The binder covered a stretch of β-sheet and some loops on its target, a secretion system C-terminal sorting domain-containing protein from Ignavibacteriota. That surface offered an exposed strand edge, ready for backbone hydrogen bonds, and hydrophobic side chains interspersed with charged ones. The binder was a 124-residue nanobody (VHH). All structures and outcomes here were computed, and none came from an assay.

Target sequence: MPSIDGNYSFELLAGTKNGKVVCFSGGVDTVTTGFTFKEIVPDEFQLFQNYPNPFNPTTSIQFTVGSWQNIILKIYDVLGNEVATLVKEEKPVGNYEVKFNAAKLSSGIYFYQLRAGNYVETKKMLLLK

Starting nanobody: QVQLVESGGGLVQAGGSLTLSCVASGRTSSIDEMGWFRQAPGKEREFVAAISRSDGSTNYADSVKGRFTISRDDAKNTVYLQMNSLKPEETAVYYCAARRSSPTPYGTLYLYYWGQGTQVTVSS

This is the structural model for those sequences.
């Protein structure tokens, strides 16, 4: 798998069937940063695995907003301390991607959590500087 | 707050050419990239081409390199896709896409906008 640059573009819009970000590479001559959005107008909230993972120090976190409401996306360390708030505002229905730069954080395991009303999803990411 | 309207689709013989257009309206000043995707019947949407508003750099799917050219006219908020040497398997609905960016304390937040699509049919 070729390494992923820290700058993502429209080729990140290719979806996956299991919600994972997929990079197409190797012996098939295509290099595409996988894109997880399957629908042009989503009707559900989803939080996707960050990409790249592990990352250094930039990664992308994709999510969908299925109905207009307040969106909170936060980063926690392994002790449960909040170390960053990436999004905290009302967002319309749509496909979103946050490009996160963790240059100020130490290497380690972090958790990112998307909260939107009753929807709560948490995923793990690994920063390797 | 951004609307995209595609035009230029239609029926063309294999080996023929078409130019697609996409006009962006609304809050377009924060759009940093525009491009094209396509979706054939029974298949997933796939990337075709994109162009950056900041430096004009372009990116193409391997299957269209050398045959398709993306370009823009910033004064008209329009992007174009020139499609040459069309093949029957390129029959699809072609969608315009735009990416809006906004800064965050730790990076950038992107929101993606889509047009309604324009049908391209390539007859054998």
């Amino acid at each position: 798998m070729p390494s992923i640059d820290g700058n993502y573009s429209f080729e990140l819009l290719a979806g996956t069937k299991n919600g994972k970000v997929v990079c197409f590479s190797g012996g098939v001559d295509t290099v595409t940063t996988g894109f997880t959005f399957k629908e042009i107008v989503p009707d559900e909230f989803q939080l996707f695995q960050n990409y790249p993972n592990p990352f250094n120090p930039t990664t992308s976190i994709q999510f969908t907003v299925g109905s207009w409401q307040n969106i909170i996306l936060k980063i926690y360390d392994v002790l449960g301390n909040e170390v960053a708030t990436l999004v905290k505002e009302e967002k319309p229905v749509g496909n979103y991607e946050v490009k996160f730069n963790a240059a100020k954080l130490s290497s380690g395991i972090y958790f990112y959590q998307l909260r939107a009303g009753n929807y709560v999803e948490t995923k793990k990411m690994l920063l390797l500087k | 707050q951004v609307q995209l309207v595609e035009s230029g689709g239609g029926l063309v013989q294999a080996g023929g050419s078409l130019t697609l257009s996409c006009v962006a309206s609304g809050r377009t000043s924060s759009i940093d990239e525009m491009g094209w995707f396509r979706q054939a019947p029974g298949k997933e949407r796939e990337f075709v081409a994109a162009i950056s508003r900041s430096d004009g750099s372009t990116n193409y799917a391997d299957s269209v390199k050398g045959r398709f050219t993306i370009s823009r006219d910033d004064a008209k908020n329009t992007v174009y896709l020139q499609m040459n040497s069309l093949k029957p398997e390129e029959t699809a609905v072609y969608y315009c896409a735009a990416r809006r960016s906004s800064p965050t304390p730790y990076g950038t937040l992107y929101l993606y906008y889509w047009g309604q699509g324009t049908q391209v049919t390539v007859s054998s």

Numbering runs sequentially along each chain and follows no antibody scheme.

In the starting model, the binder's CDR3 lay along the target strand from N95 to N101, with binder Y106, T108, Y110 and Y112 making backbone hydrogen bonds to it. Binder E33, F37, F47, A50 and R99 were among the residues gathered around target F10, in a loop, while framework residues Y95 and W114 met target I40. Each variant carried mutations in the binder and was compared with its parent, the best design up to that point.

## Variant 1

With T108→V, L109→I and L111→I, the binder was predicted to grip the target far more loosely than the parent did. In the parent's CDR3, T108 had bonded through its backbone to target K99, L109 had rested against target F63, Y96 and V98, and L111 against Y96. The variant had no reliable pose, so its contacts could not be read. The new residues were all hydrophobic, which suggested that shape might matter as much as greasiness.

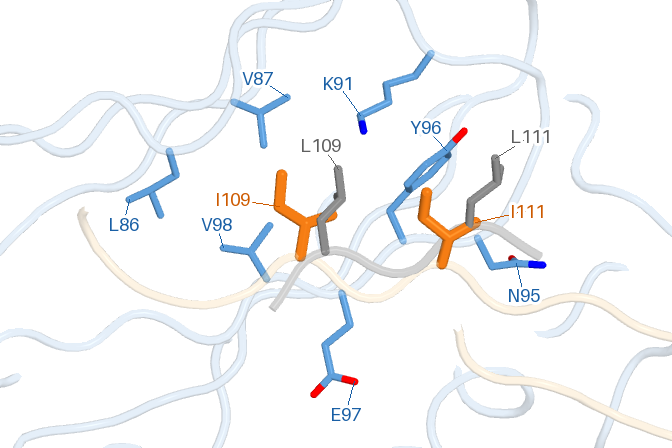
L109→I and L111→I near target V87, Y96 and V98, with old side chains in gray, new ones in orange and target residues in blue. Throughout, dashed lines are the polar contacts of just the one model drawn; the text counts only contacts that most of the models share.

## Variant 2

Y106→D and Y110→R in CDR3 strongly disfavored predicted binding. The Y106 ring had covered target A84, L86 and F100, and Y110 had lain over target E97 and K99. No trustworthy pose emerged. Aspartate would pay to shed water beside a hydrophobic patch, and arginine could be repelled by K99 even while attracted to E97, so either might have contributed.

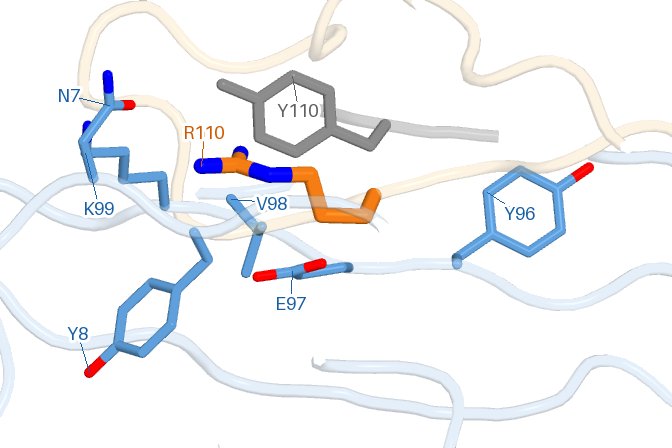
Y110→R near target E97 and K99, with the variant laid onto the parent's pose.

## Variant 3

For E33→L, A98→M and Y106→V, the computed binding outlook was much poorer. E33, in CDR1, had contacted target F10, which the binder's A98 in CDR3 only grazed. Methionine needs more room than alanine, and valine has less reach than tyrosine toward target L86 and F100. With the binder's placement uncertain, these remained possibilities.

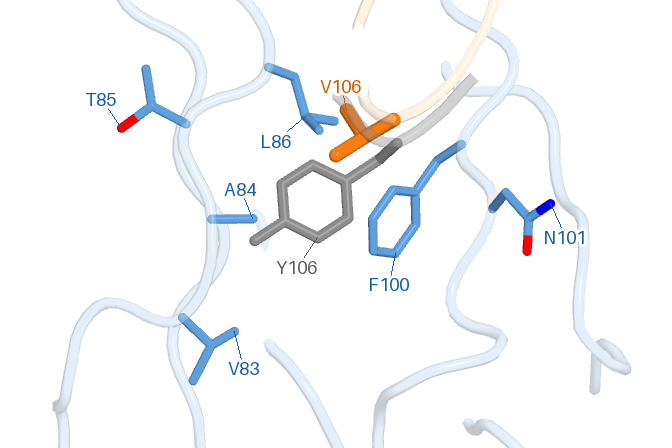
Y106→V near target A84, L86 and F100.

## Variant 4

Once T104→L and Y110→R were made, the modelled grip was far weaker than the parent's. T104, in CDR3, had just brushed target L86, and leucine would seem a reasonable neighbor for it. The variant could not be placed with confidence, however. It shared Y110→R with variant 2, casting suspicion on the exchange of a flat ring for a flexible cation over target E97 and K99.

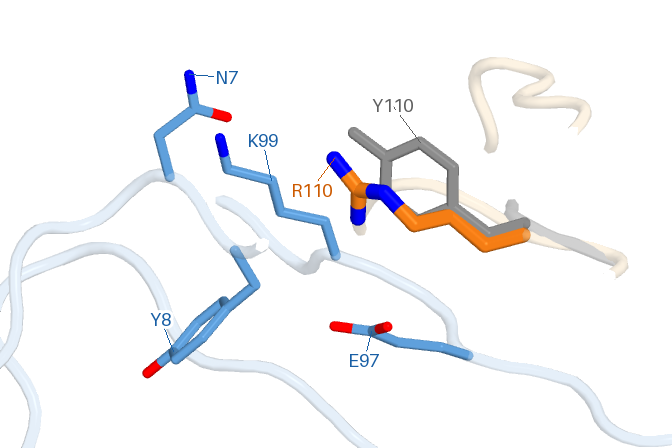
Y110→R beside target N7, Y8, E97 and K99, overlaid on the parent's pose.

## Variant 5

G35→L, Y110→T and L111→M together were predicted to work heavily against binding. G35, in CDR1, had sat at the fringe of target F10, where a leucine might be crowded. Threonine removed the ring over target E97 and K99, and methionine put a more flexible chain beside target Y96. No dependable structure was available to separate these effects.

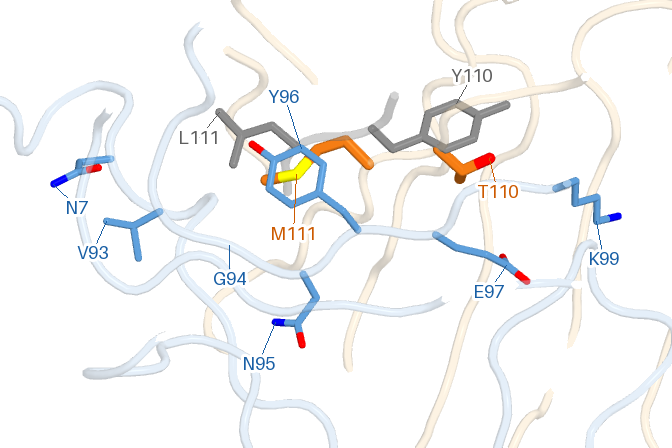
Y110→T and L111→M near target N95, Y96, E97 and K99.

## Variant 6

The predicted outlook for Y106→Q with Y110→F was sharply negative. Glutamine offered a polar amide where a ring had met target A84, L86 and F100. Phenylalanine kept the ring at binder position 110 and removed only its hydroxyl. The pose was unresolved, and even this modest change could not be assumed harmless.

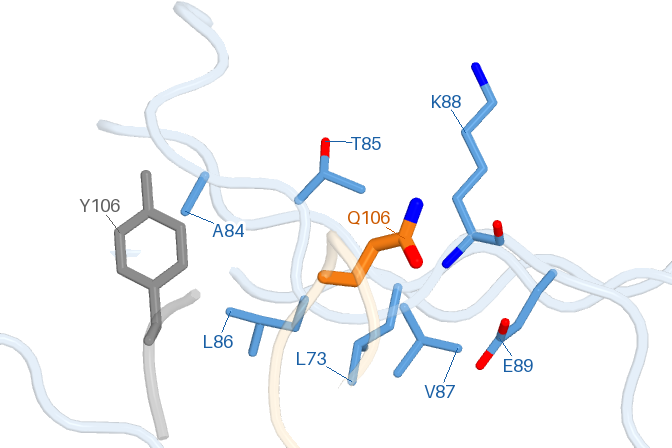
Y106→Q near target A84, T85 and L86, superimposed on the parent's pose.

## Variant 7

Carrying L109→Y and Y110→F, the binder was expected to hold the target much less tightly than the parent. L109 had nestled among target F63, Y96 and V98, a space that might not accept a larger, rigid ring with a polar tip. No convincing pose was found, and the missing hydroxyl at binder position 110 remained another possible cause.

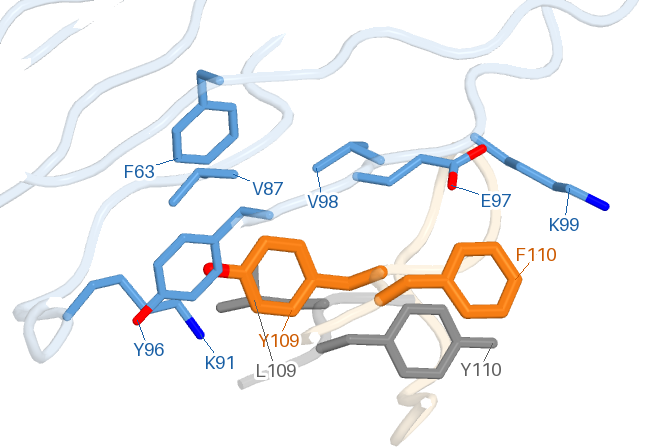
L109→Y and Y110→F near target F63, Y96, E97, V98 and K99.

## Variant 8

E33→R and Y106→L greatly reduced predicted binding. The first reversed a charge beside target F10 and near the binder's own R99 in the same cluster. The second kept a hydrophobic residue for target A84, L86 and F100, but changed its shape. The model gave no secure placement, leaving the cause open.

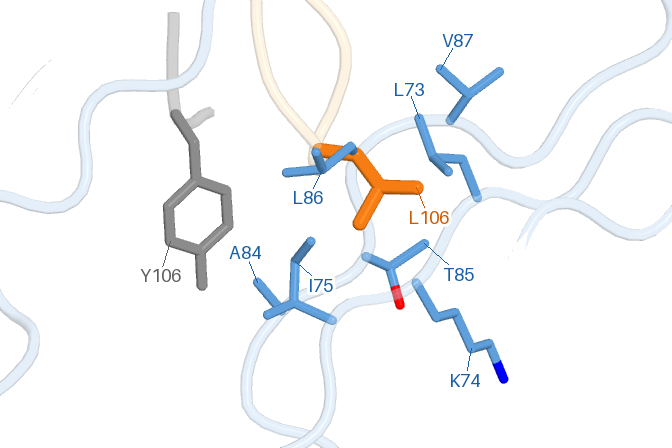
Y106→L near target A84, L86 and V87, laid onto the parent's pose.

## Variant 9

With Y106→S, L109→N and Y110→D, the computed prospects for binding were far worse. Small polar residues replaced the side chains that had covered target L86, F100, F63 and Y96, and the aspartate brought a negative charge toward target E97. Losing so much nonpolar surface plausibly explained why no clear pose formed.

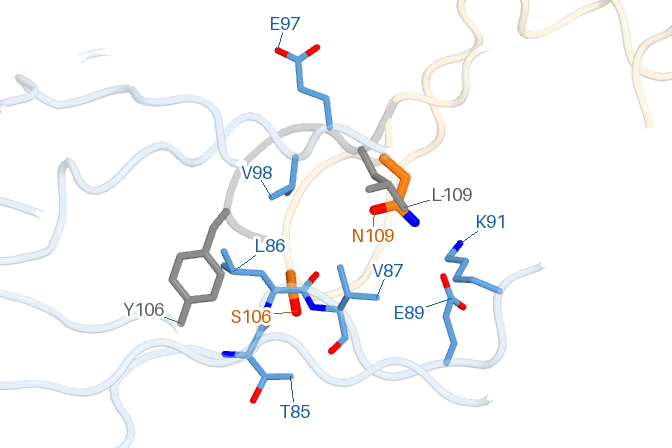
L109→N and Y106→S near target L86, V87 and V98, overlaid on the parent's pose.

## Variant 10

After R99→S and L109→V, the predicted hold on the target was much looser than the parent's. The binder's R99, in CDR3, had leaned against target F10, and L109 had reached target F63, Y96 and V98. Both replacements were shorter and might have left gaps, although the pose was too uncertain to show any.

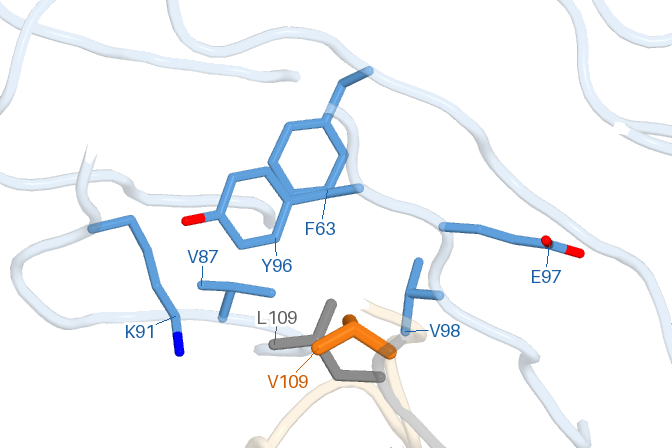
L109→V near target F63, Y96 and V98, superimposed on the parent's pose.

## Variant 11

R53→L and L111→Q favored predicted binding, and this variant became the parent. Position 53, in CDR2, made no lasting target contact with either residue. Q111 still lay against target Y96 and added a hydrogen bond to it. The pose shifted, separating binder A50 from target F10 and binder L109 from target V98. The new bond was the likelier source of the gain, though the mutations were not tested apart.

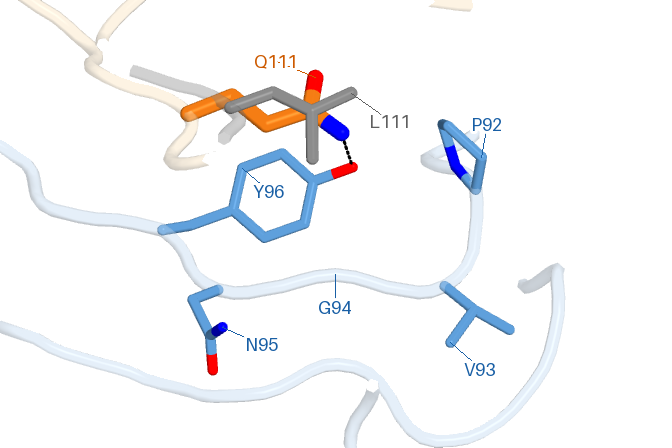
L111→Q beside target G94, N95 and Y96.

## Variant 12

For T108→V and Q111→Y, the modelled outlook was strongly unfavorable. Tyrosine replaced the amide that had bonded to target Y96 with a bulky ring. Valine could in principle keep the backbone bond to target K99, but lacked threonine's hydroxyl. As in variant 1, which also carried T108→V, no credible pose resulted.

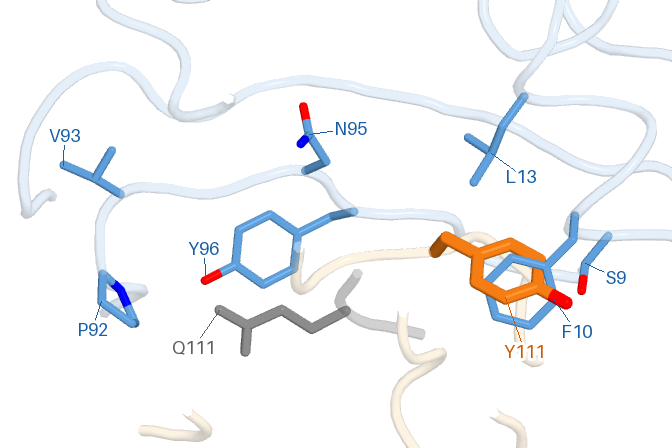
Q111→Y near target P92, N95 and Y96, laid onto the parent's pose.

## Variant 13

Once Y106→G, T108→E and Q111→E were made, the binder was predicted to grip more tightly than the parent, and all three were carried forward. In a shifted pose, G106 lost the ring's contacts but kept the backbone bond to target N101, and E108 kept the one to target K99. E111 stayed against target Y96 without the hydrogen bond.

These contacts did not explain the gain, though attraction between the glutamates and nearby target lysines may have helped. The result did show that the Y106 ring was dispensable in this setting, so its loss need not have caused the earlier setbacks.

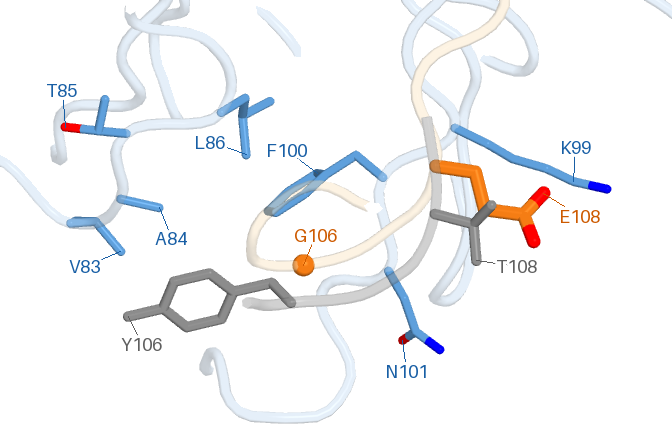
Y106→G and T108→E near target L86, K99, F100 and N101.

## Variant 14

T104→I and G106→Y improved predicted binding, giving a new parent. Where threonine had only skimmed target L86 and V98, isoleucine settled against both. The restored tyrosine covered target A84, L86, F100 and L105 and kept the backbone bond to N101. As the pose adjusted, binder L109 gained contact with target F63. Fuller burial of this hydrophobic patch probably drove the gain, with neither mutation earning sole credit.

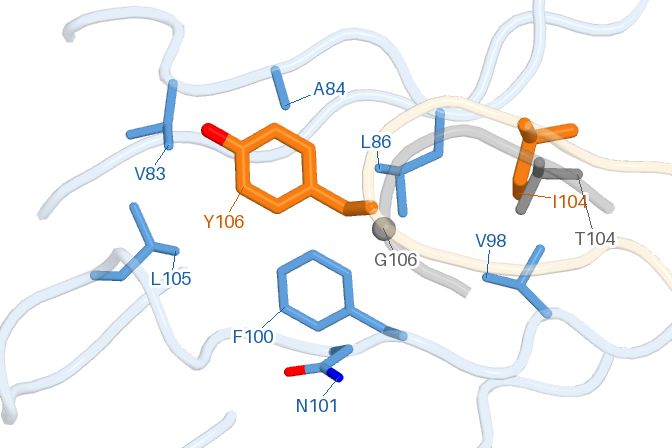
G106→Y and T104→I near target A84, L86, V98, F100 and L105.

## Variant 15

The computed outlook for A98→Y with E111→A was worse than the parent's. In that parent, E111 had formed a salt bridge with target K91; alanine lost it while still touching target Y96. The binder's new Y98 found no steady partner, and a change in pose took binder R99 off target F10. Either loss could have accounted for the decline.

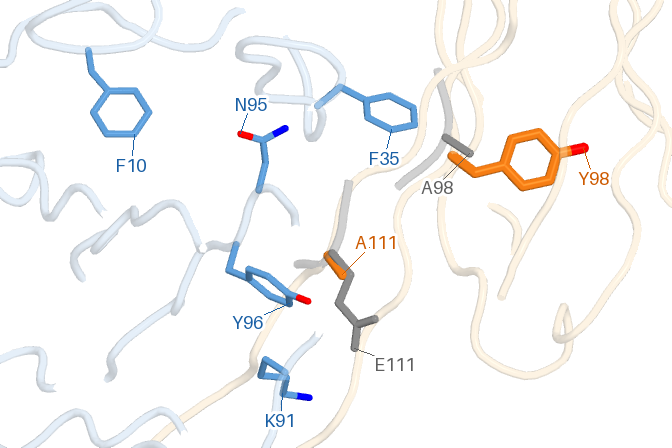
E111→A and A98→Y near target F10, K91 and Y96.

## Variant 16

With E108→V and Y112→R, the binder was predicted to grip far more loosely than the parent. Both positions kept their backbone bonds, to target K99 and N95 respectively. Y112, in CDR3, had lain against target N95 and hydrogen-bonded to E97, whereas arginine touched target F24 and formed a salt bridge with E97. The pose moved, and binder R99 left target F10. The new salt bridge evidently did not offset the other changes, which included losing a negative charge near target K99.

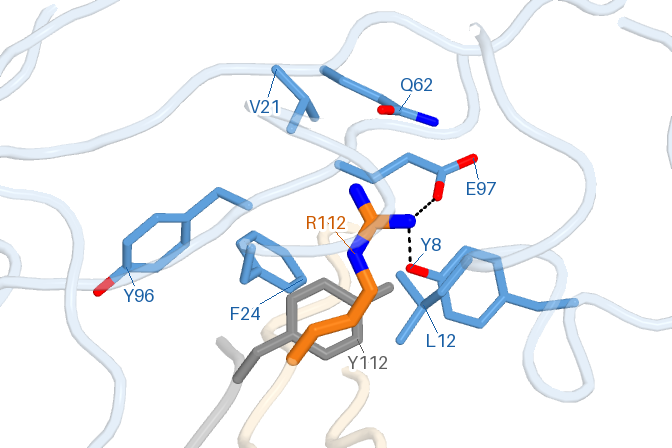
Y112→R near target F24, Y96 and E97.

## Variant 17

I104→P and Y110→F markedly disfavored predicted binding. Proline lost contact with target V98 and scarcely reached L86, while F110 retained tyrosine's contacts with target E97 and K99. In the altered pose, binder F47 and R99 lost target F10, and binder Y106 lost target L105. Proline's short reach and constrained backbone offered the more visible explanation, but Y110→F had also appeared in variants 6 and 7 and could not be cleared.

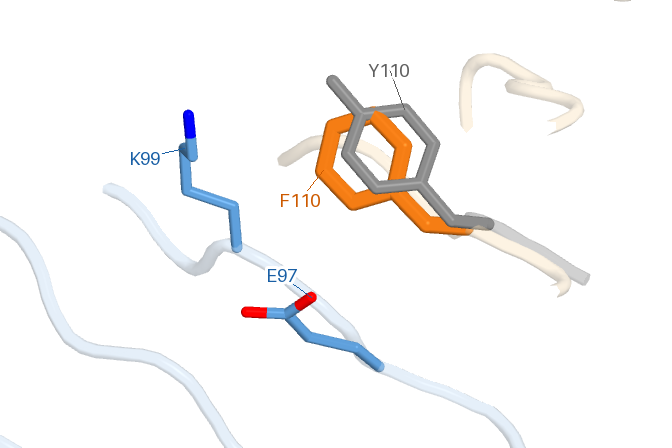
Y110→F beside target E97 and K99.

## Variant 18

For E33→L and L109→V, the predicted binding outlook was negative, and the parent was kept. L33 touched target G6 and N7 as well as F10. V109 met target V98 but gave up leucine's contacts with F63, V87 and Y96. The binder also shifted, parting its R99 from target F10 and its Y106 from target L105. The added CDR1 contacts apparently could not make up for those losses.

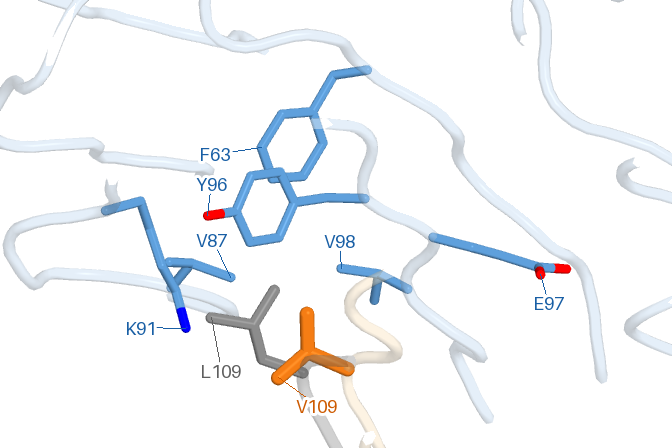
L109→V near target F63, V87, Y96 and V98.

## The final design

The best design was variant 14, which differed from the start by R53→L, T104→I, T108→E and L111→E. Its interface was modelled with confidence, and its predicted binding was far better than the starting nanobody's.

Final sequence: QVQLVESGGGLVQAGGSLTLSCVASGRTSSIDEMGWFRQAPGKEREFVAAISLSDGSTNYADSVKGRFTISRDDAKNTVYLQMNSLKPEETAVYYCAARRSSPIPYGELYEYYWGQGTQVTVSS

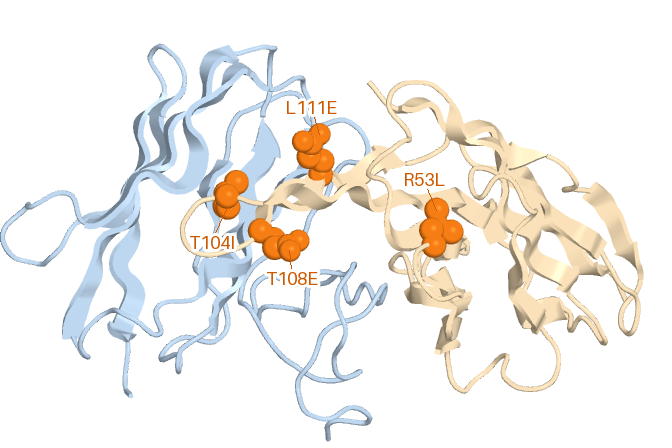
The final complex, with the target pale blue, the binder pale orange and side chains that differ from the start as orange spheres.

Because mutations always came in groups, the preferences at single positions remained inferences. The predictions favored a CDR3 paired with the target's strand edge through the backbones of binder residues 106, 108, 110 and 112. Beside it, they favored hydrophobic cover: I104 over target L86 and V98, Y106 over target A84, L86, F100 and L105, and L109 against target F63, V87 and Y96. Glycine was tolerated at 106, but tyrosine accompanied the best result.

Glutamate was favored at binder position 111, where it paired with target K91, and at 108, near target K99. Tyrosine was favored at 110 and 112, along target N95, E97 and K99. On the loops, the best design kept binder E33, F37, F47, A50 and R99 around target F10, and binder R45, Y95 and W114 against target I40.

The predictions argued against replacing the binder's L109 or Y110, even conservatively, and against valine at 108, proline at 104, arginine at 112, bulky residues at 35 or 98, and changes that drew binder R99 away from target F10.